# Shaping a nanobody against a bacterial YchJ-like domain

The target was the YchJ-like middle NTF2-like domain of a bacterial protein.

Target sequence: MRTASTAERLMRSRFSAFAVHDAAYLLRSWHPSTRPEEIDFDPRLRWTRLEILGTTDGTPFHTEGTVEFRAHYTVRGEEGSQHENSRFARVDGAWVYVDAME

Starting nanobody: EVQLQASGGGFVQPGGSLRLSCAASGATSNVIAMGWFRQAPGKEREFVSAITADRIPTHYYADSVKGRFTISRDNSKNTVYLQMNSLRAEDTATYYCAWRFLVGAGDEPSYWGQGTQVTVSS

The two are predicted to dock like this:
Amino acid sequence: MRTASTAERLMRSRFSAFAVHDAAYLLRSWHPSTRPEEIDFDPRLRWTRLEILGTTDGTPFHTEGTVEFRAHYTVRGEEGSQHENSRFARVDGAWVYVDAME
Amino acid sequence: EVQLQASGGGFVQPGGSLRLSCAASGATSNVIAMGWFRQAPGKEREFVSAITADRIPTHYYADSVKGRFTISRDNSKNTVYLQMNSLRAEDTATYYCAWRFLVGAGDEPSYWGQGTQVTVSS
């Protein structure tokens, strides 16, 4: 029922959804203009840790925000990470992921 | 309907401290966040701090106040506080509390208090 109250909380919930392959959650928390038709998970990739590096805006009193993060993973025992500064916005009152800035 | 009463403003010397309070009356069961904004004469209202209404809250601060101001809440009193330490002249403003609620089909209106004046001057 309740949606994430901040962009950072949404980012953390989406990381968990990636880790458990919850495609439905990822799609409904994706901005309609950037949402993919489907999500393909690599079954050999395991997301292990999310590191929040910074945020701008994204508070309960804002309608836009960014979350910069490093998401850690393993593939066949080798470690890797993905760095992204992601944009978030409210659509009908709910925070959703928009896209990557860089 | 929710009514907000902000208090705790006053005159203080640079380096001093003040604690603002904002008590809500009325229906508060669907609150999602509480926060503080401020407006100095001739300037736009700016965000100061916010706290989420979750069981484990998240605290937010504008860069200009980070490390000096602390937001907190007392759910039993329906009150949010802003502890302001190491006050500077540039903190002089009318401070407004805001509470944000979830109502109906995802509508999240904000309610605002009347404001309380903080003046930092030697």

The site took in the target's N-terminal loop, the helix bearing Glu8 and Arg9, a loop from Thr59 to His62, and Arg90 on a strand. Nanobody residues are numbered sequentially, not by an antibody scheme.

Every structure and every effect on binding here was a model's prediction, not a measurement. At each step, a script made replacements in the parent sequence, the best design up to then, and only improvements were carried forward.

## CDR2, CDR3 and the target's arginines

In terms of predicted binding, D54Q was a setback from the parent sequence. Asp54 in the nanobody's CDR2 had formed a salt bridge with the target's Arg9 and a hydrogen bond with its Ser5. With glutamine, the model could not place the nanobody reliably. An amide can hydrogen-bond but is uncharged, so the negative charge probably mattered.

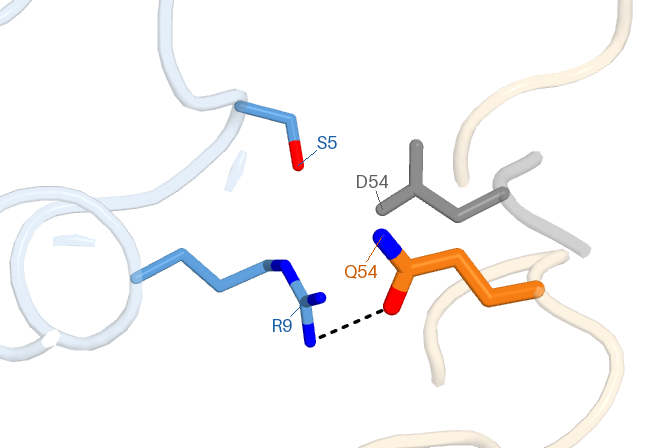
D54Q beside Ser5 and Arg9, with the old side chain in gray, the new one in orange and target residues in blue. These views use one predicted model apiece and draw its polar contacts as dashes; the text counts only contacts that most of the models share.

For G106Y, the computed verdict was neutral. Neither glycine nor tyrosine at this CDR3 position kept hold of the target, so the added ring apparently had nothing to offer.

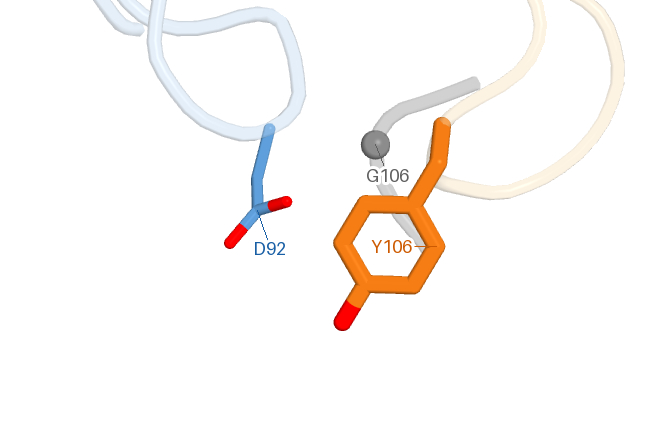
G106Y with the target's Asp92.

Per the model, D54E with E108K probably left recognition of the target intact. Glu54 reproduced the aspartate's bonds to Ser5 and Arg9, supporting the idea that charge counted for more than length. In CDR3, Lys108 gave up the glutamate's salt bridge to the target's Arg90. That bridge looked dispensable, although the two replacements could have offset each other.

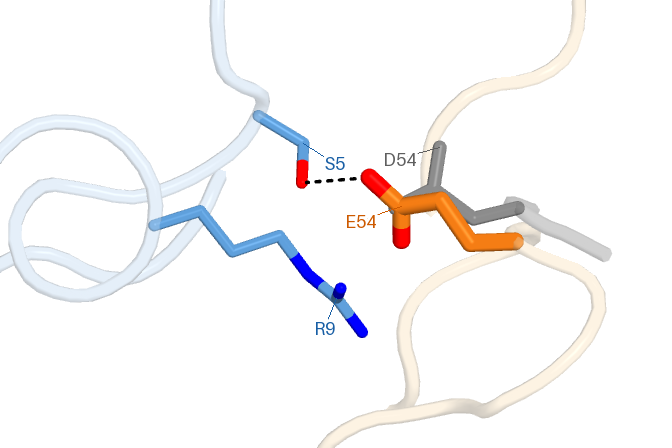
D54E with the target's Ser5 and Arg9.

For predicted binding, I56E with L102W was an improvement, and the pair entered the parent sequence. CDR3's Trp102 rested against the target's Arg2, where leucine had made no lasting contact. CDR2's Glu56 kept the isoleucine's backbone hydrogen bond to Arg9, while Asp54 lost its packing against that arginine. A broad ring suits an arginine's flat surface, but neither replacement could be credited alone.

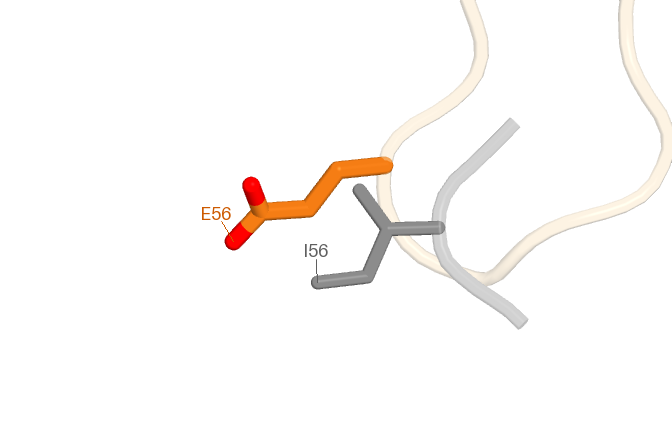
I56E, with no target residue near enough to draw.

## CDR2 along the helix

The computed verdict on T58L was a gain, and it was kept. The nanobody's Thr58 had hydrogen-bonded to Arg9, whereas leucine lay against both Glu8 and Arg9. The nanobody's Thr52 also lost its hydrogen bond to Arg9. Charged side chains have hydrocarbon stems, and covering these may have been worth more than the polar contacts surrendered.

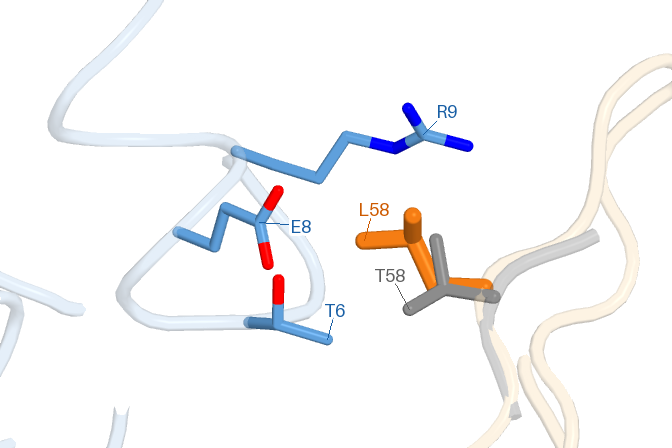
T58L with the target's Thr6, Glu8 and Arg9.

According to the model, E56I with P57K probably impaired recognition severely. The restored Ile56 leaned on Arg9 without the backbone hydrogen bond, and Lys57 lost the proline's faint contact with it. A new hydrogen bond from the nanobody's Asn30 to the target's Arg2 did not compensate. Removing an acid and adding a base near an arginine could have hurt, as could losing proline's rigidity.

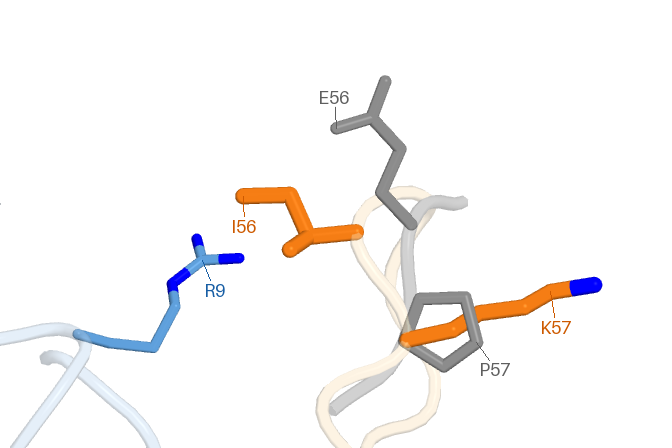
E56I and P57K with the target's Arg9.

## Loop residues around the rim

In predicted binding, F101L was neither a gain nor a loss. Neither side chain at this CDR3 position engaged the target consistently, so shrinking it removed no contact.

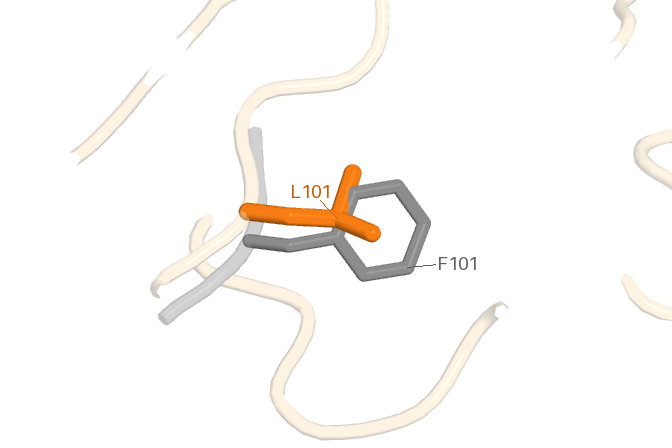
F101L, with no target residue within drawing range.

P57Q drew a computed verdict of loss. Glutamine only grazed Arg9, as proline had, but its CDR2 neighbors suffered: Glu56 lost its backbone bond to Arg9, and Leu58 came away from Glu8. The framework's Tyr60 did gain a hydrogen bond to Glu8. Both variants lacking Pro57 had lost the same backbone bond, suggesting that proline held the loop in shape.

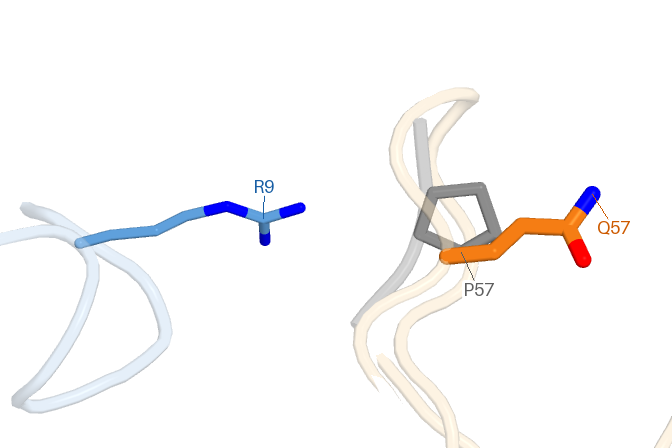
P57Q with the target's Arg9.

## The Pro60–Phe61 loop and the CDR2 flank

The model indicated that R100W probably damaged recognition badly. CDR3's Arg100 had hydrogen-bonded to the backbone of the target's Pro60 and pressed against Phe61, despite lying near the like-charged Arg90. Tryptophan left no dependable binding arrangement. The rigid ring presumably could not match arginine's combination of a flexible stem and a hydrogen-bonding tip.

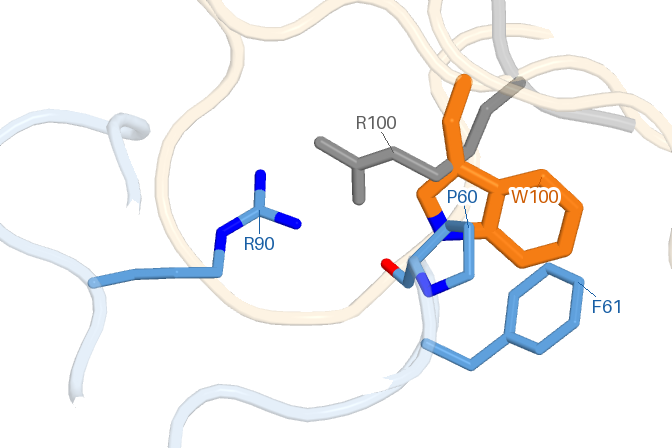
R100W with the target's Pro60, Phe61 and Arg90.

As for expected binding, R55W came out level with the parent sequence. Although it sat between CDR2 residues that bonded to Arg9, position 55 made no sustained target contact with either side chain.

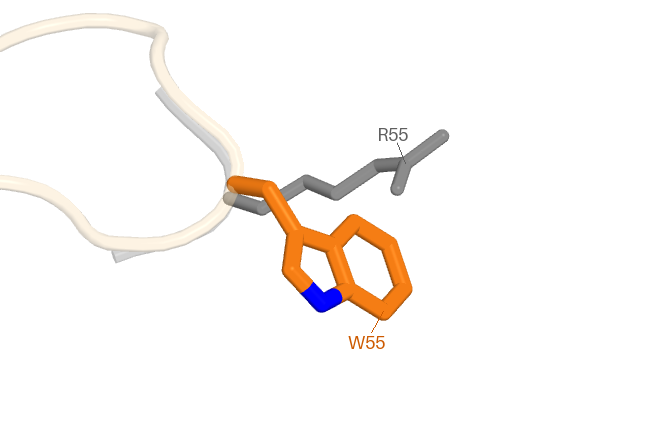
R55W, with no target residue close enough to show.

The computed verdict on G35L was a heavy loss. CDR1's Gly35 had just brushed the target's Phe61, which nestled among the nanobody's Ala33, Phe37, Ala50 and Ala98. With leucine, no convincing complex emerged. Glycine's value was probably the room it left for that ring.

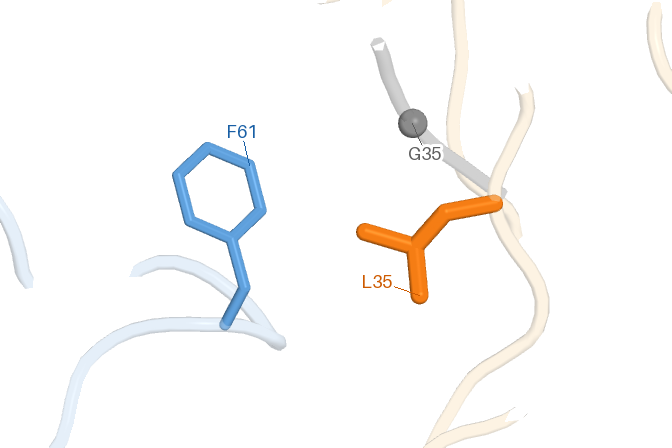
G35L with the target's Phe61.

By the model's account, A33R probably weakened recognition greatly. Ala33 in CDR1 had fitted against the target's Pro60 and Phe61, and with arginine the nanobody's position became uncertain. A long, charged side chain likely had no room in this snug, nonpolar spot.

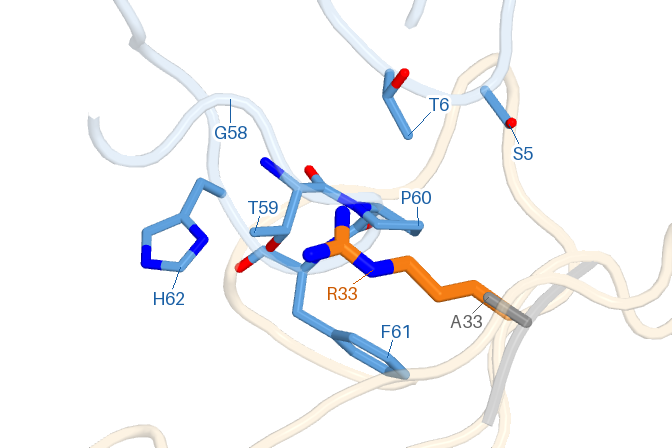
A33R laid onto the earlier design's pose, with the target's Ser5, Thr6 and Gly58 through His62.

## The helix and the N-terminal loop

In terms of predicted binding, L58E fell far behind the parent sequence. Glutamate formed a salt bridge with Arg9 but brought its charge close to Glu8, against which leucine had rested. The nanobody's Tyr60 also slipped off the target's Pro60. Repulsion and the loss of nonpolar cover plausibly outweighed the new bridge.

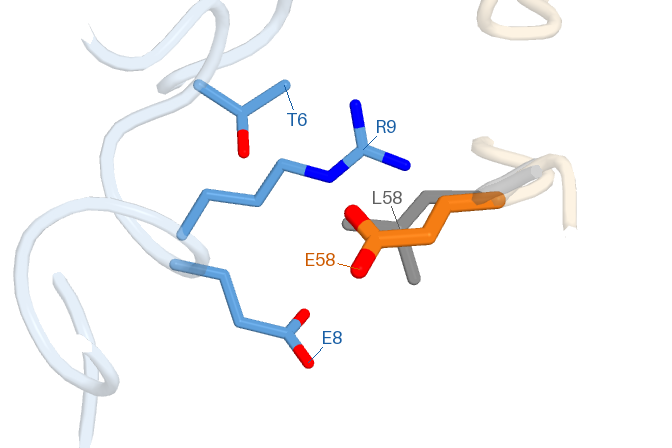
L58E with the target's Thr6, Glu8 and Arg9.

For W102Y, the computed call was neutral. Trp102's contact with Arg2 was not persistent in this parent sequence, and tyrosine merely skimmed the target's Met1. Either ring seemed acceptable at this loosely engaged edge.

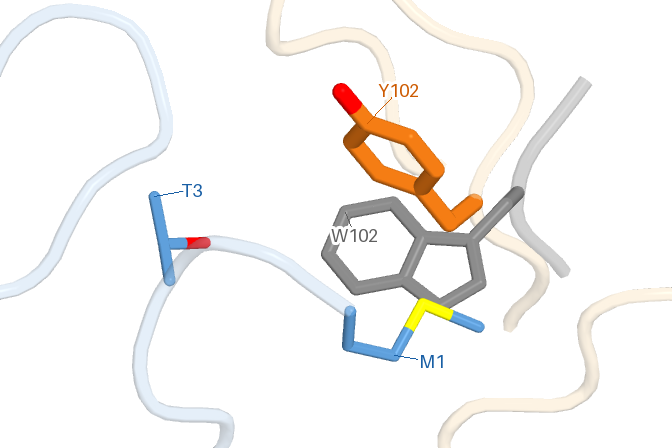
W102Y with the target's Met1 and Thr3.

Per the model, M34F with L58P probably impaired recognition sharply. CDR1's position 34 stayed at the fringe of Phe61, while Pro58 lost Glu8 and scarcely reached Arg9. The nanobody's Tyr60 again left the target's Pro60. Lost helix contact was a plausible cause, but the bulkier Phe34 might also have disturbed the nanobody's core.

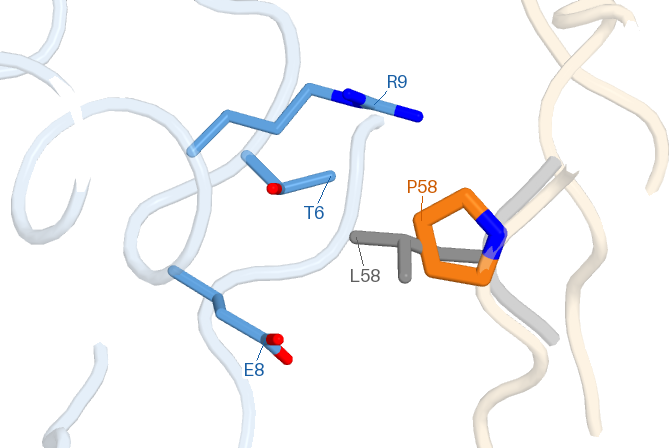
L58P with the target's Thr6, Glu8 and Arg9.

For expected binding, L58F was a move backward. Phenylalanine kept leucine's contacts with Glu8 and Arg9 and extended to the target's Arg12, while the nanobody's Val31 gained a backbone hydrogen bond to Arg2. These contacts did not explain the decline, though leucine's shape may simply have fitted better.

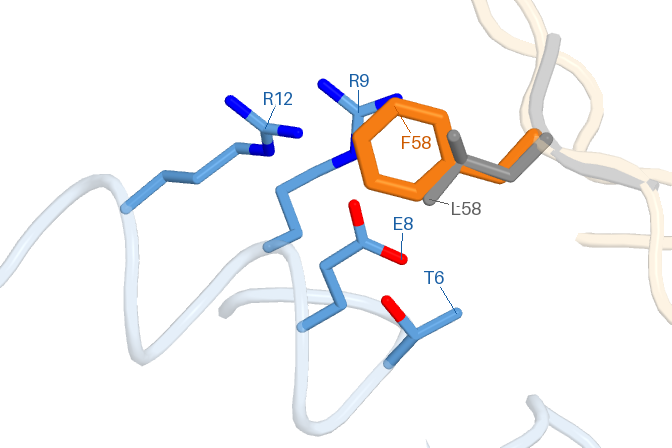
L58F with the target's Thr6, Glu8, Arg9 and Arg12.

## The edges of CDR1 and CDR3

The computed verdict on I32T was no real change. This CDR1 position traded a glancing contact with the target's Ser5 for one with Arg2, and the nanobody's Arg100 settled against Pro60. The side chain seemed too peripheral for its polarity to matter much.

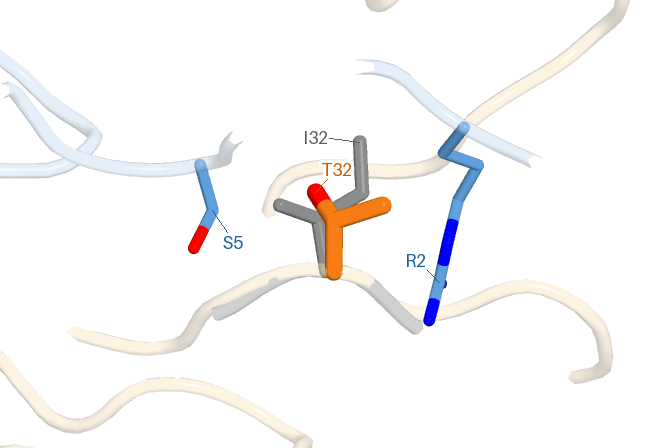
I32T with the target's Arg2 and Ser5.

In the model's view, P109Y probably enhanced recognition, and it was kept. Neither residue at this CDR3 position held a target contact. Elsewhere in the nanobody, Asn30 gained a hydrogen bond to Arg2 and Ile32 met the target's Pro60, while Tyr60 left that proline and hydrogen-bonded to Glu8. The benefit was presumably indirect, perhaps through a change in CDR3's shape.

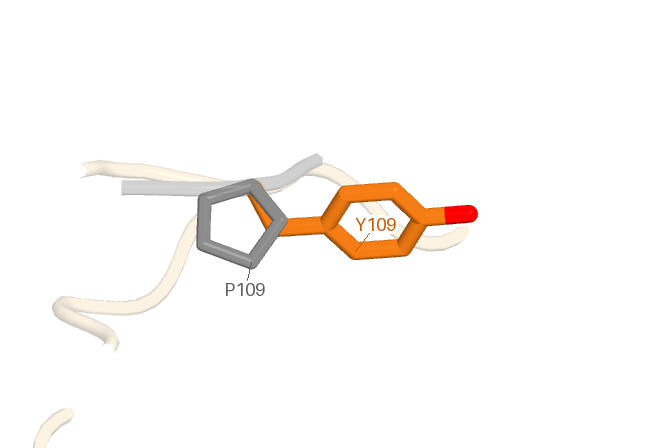
P109Y, with no target residue near enough to appear.

## What the target wants

The best design carried I56E, T58L, L102W and P109Y. Its predicted binding was far better than the starting nanobody's, although confidence in the interface was only moderate.

Final nanobody: EVQLQASGGGFVQPGGSLRLSCAASGATSNVIAMGWFRQAPGKEREFVSAITADREPLHYYADSVKGRFTISRDNSKNTVYLQMNSLRAEDTATYYCAWRFWVGAGDEYSYWGQGTQVTVSS

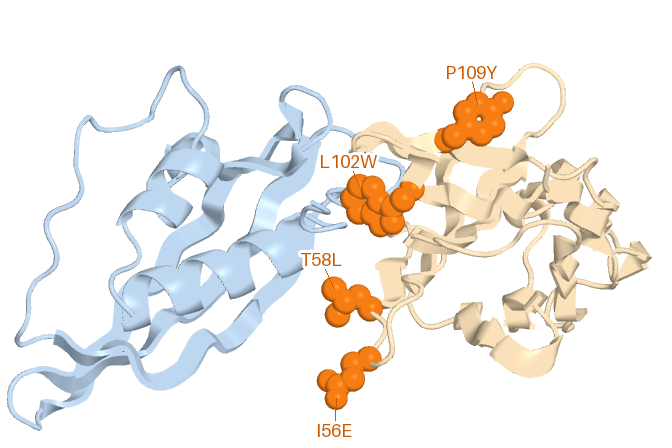
The final complex, with the target in pale blue, the nanobody in pale orange and side chains that differ from the start as orange spheres.

The predictions favored a roomy, nonpolar cradle for the target's Pro60 and Phe61. That meant keeping the nanobody's Ala33 and Gly35 small, with Arg100 reaching the backbone of Pro60. The framework's Phe37, Phe47 and Tyr60 also lay against this target loop, but were never varied.

Along the helix, the model preferred an acid at nanobody position 54 to meet Arg9, proline at 57, and leucine at 58 across Glu8 and Arg9. Glu56 and an aromatic residue at 102 were supported only jointly, and Tyr109 appeared to help without touching the target. Positions 32, 55, 101 and 106 tolerated the replacements tried.

The predictions argued against crowding Phe61, neutralizing position 54, replacing Pro57 or Arg100, and putting an acid or a large ring at 58.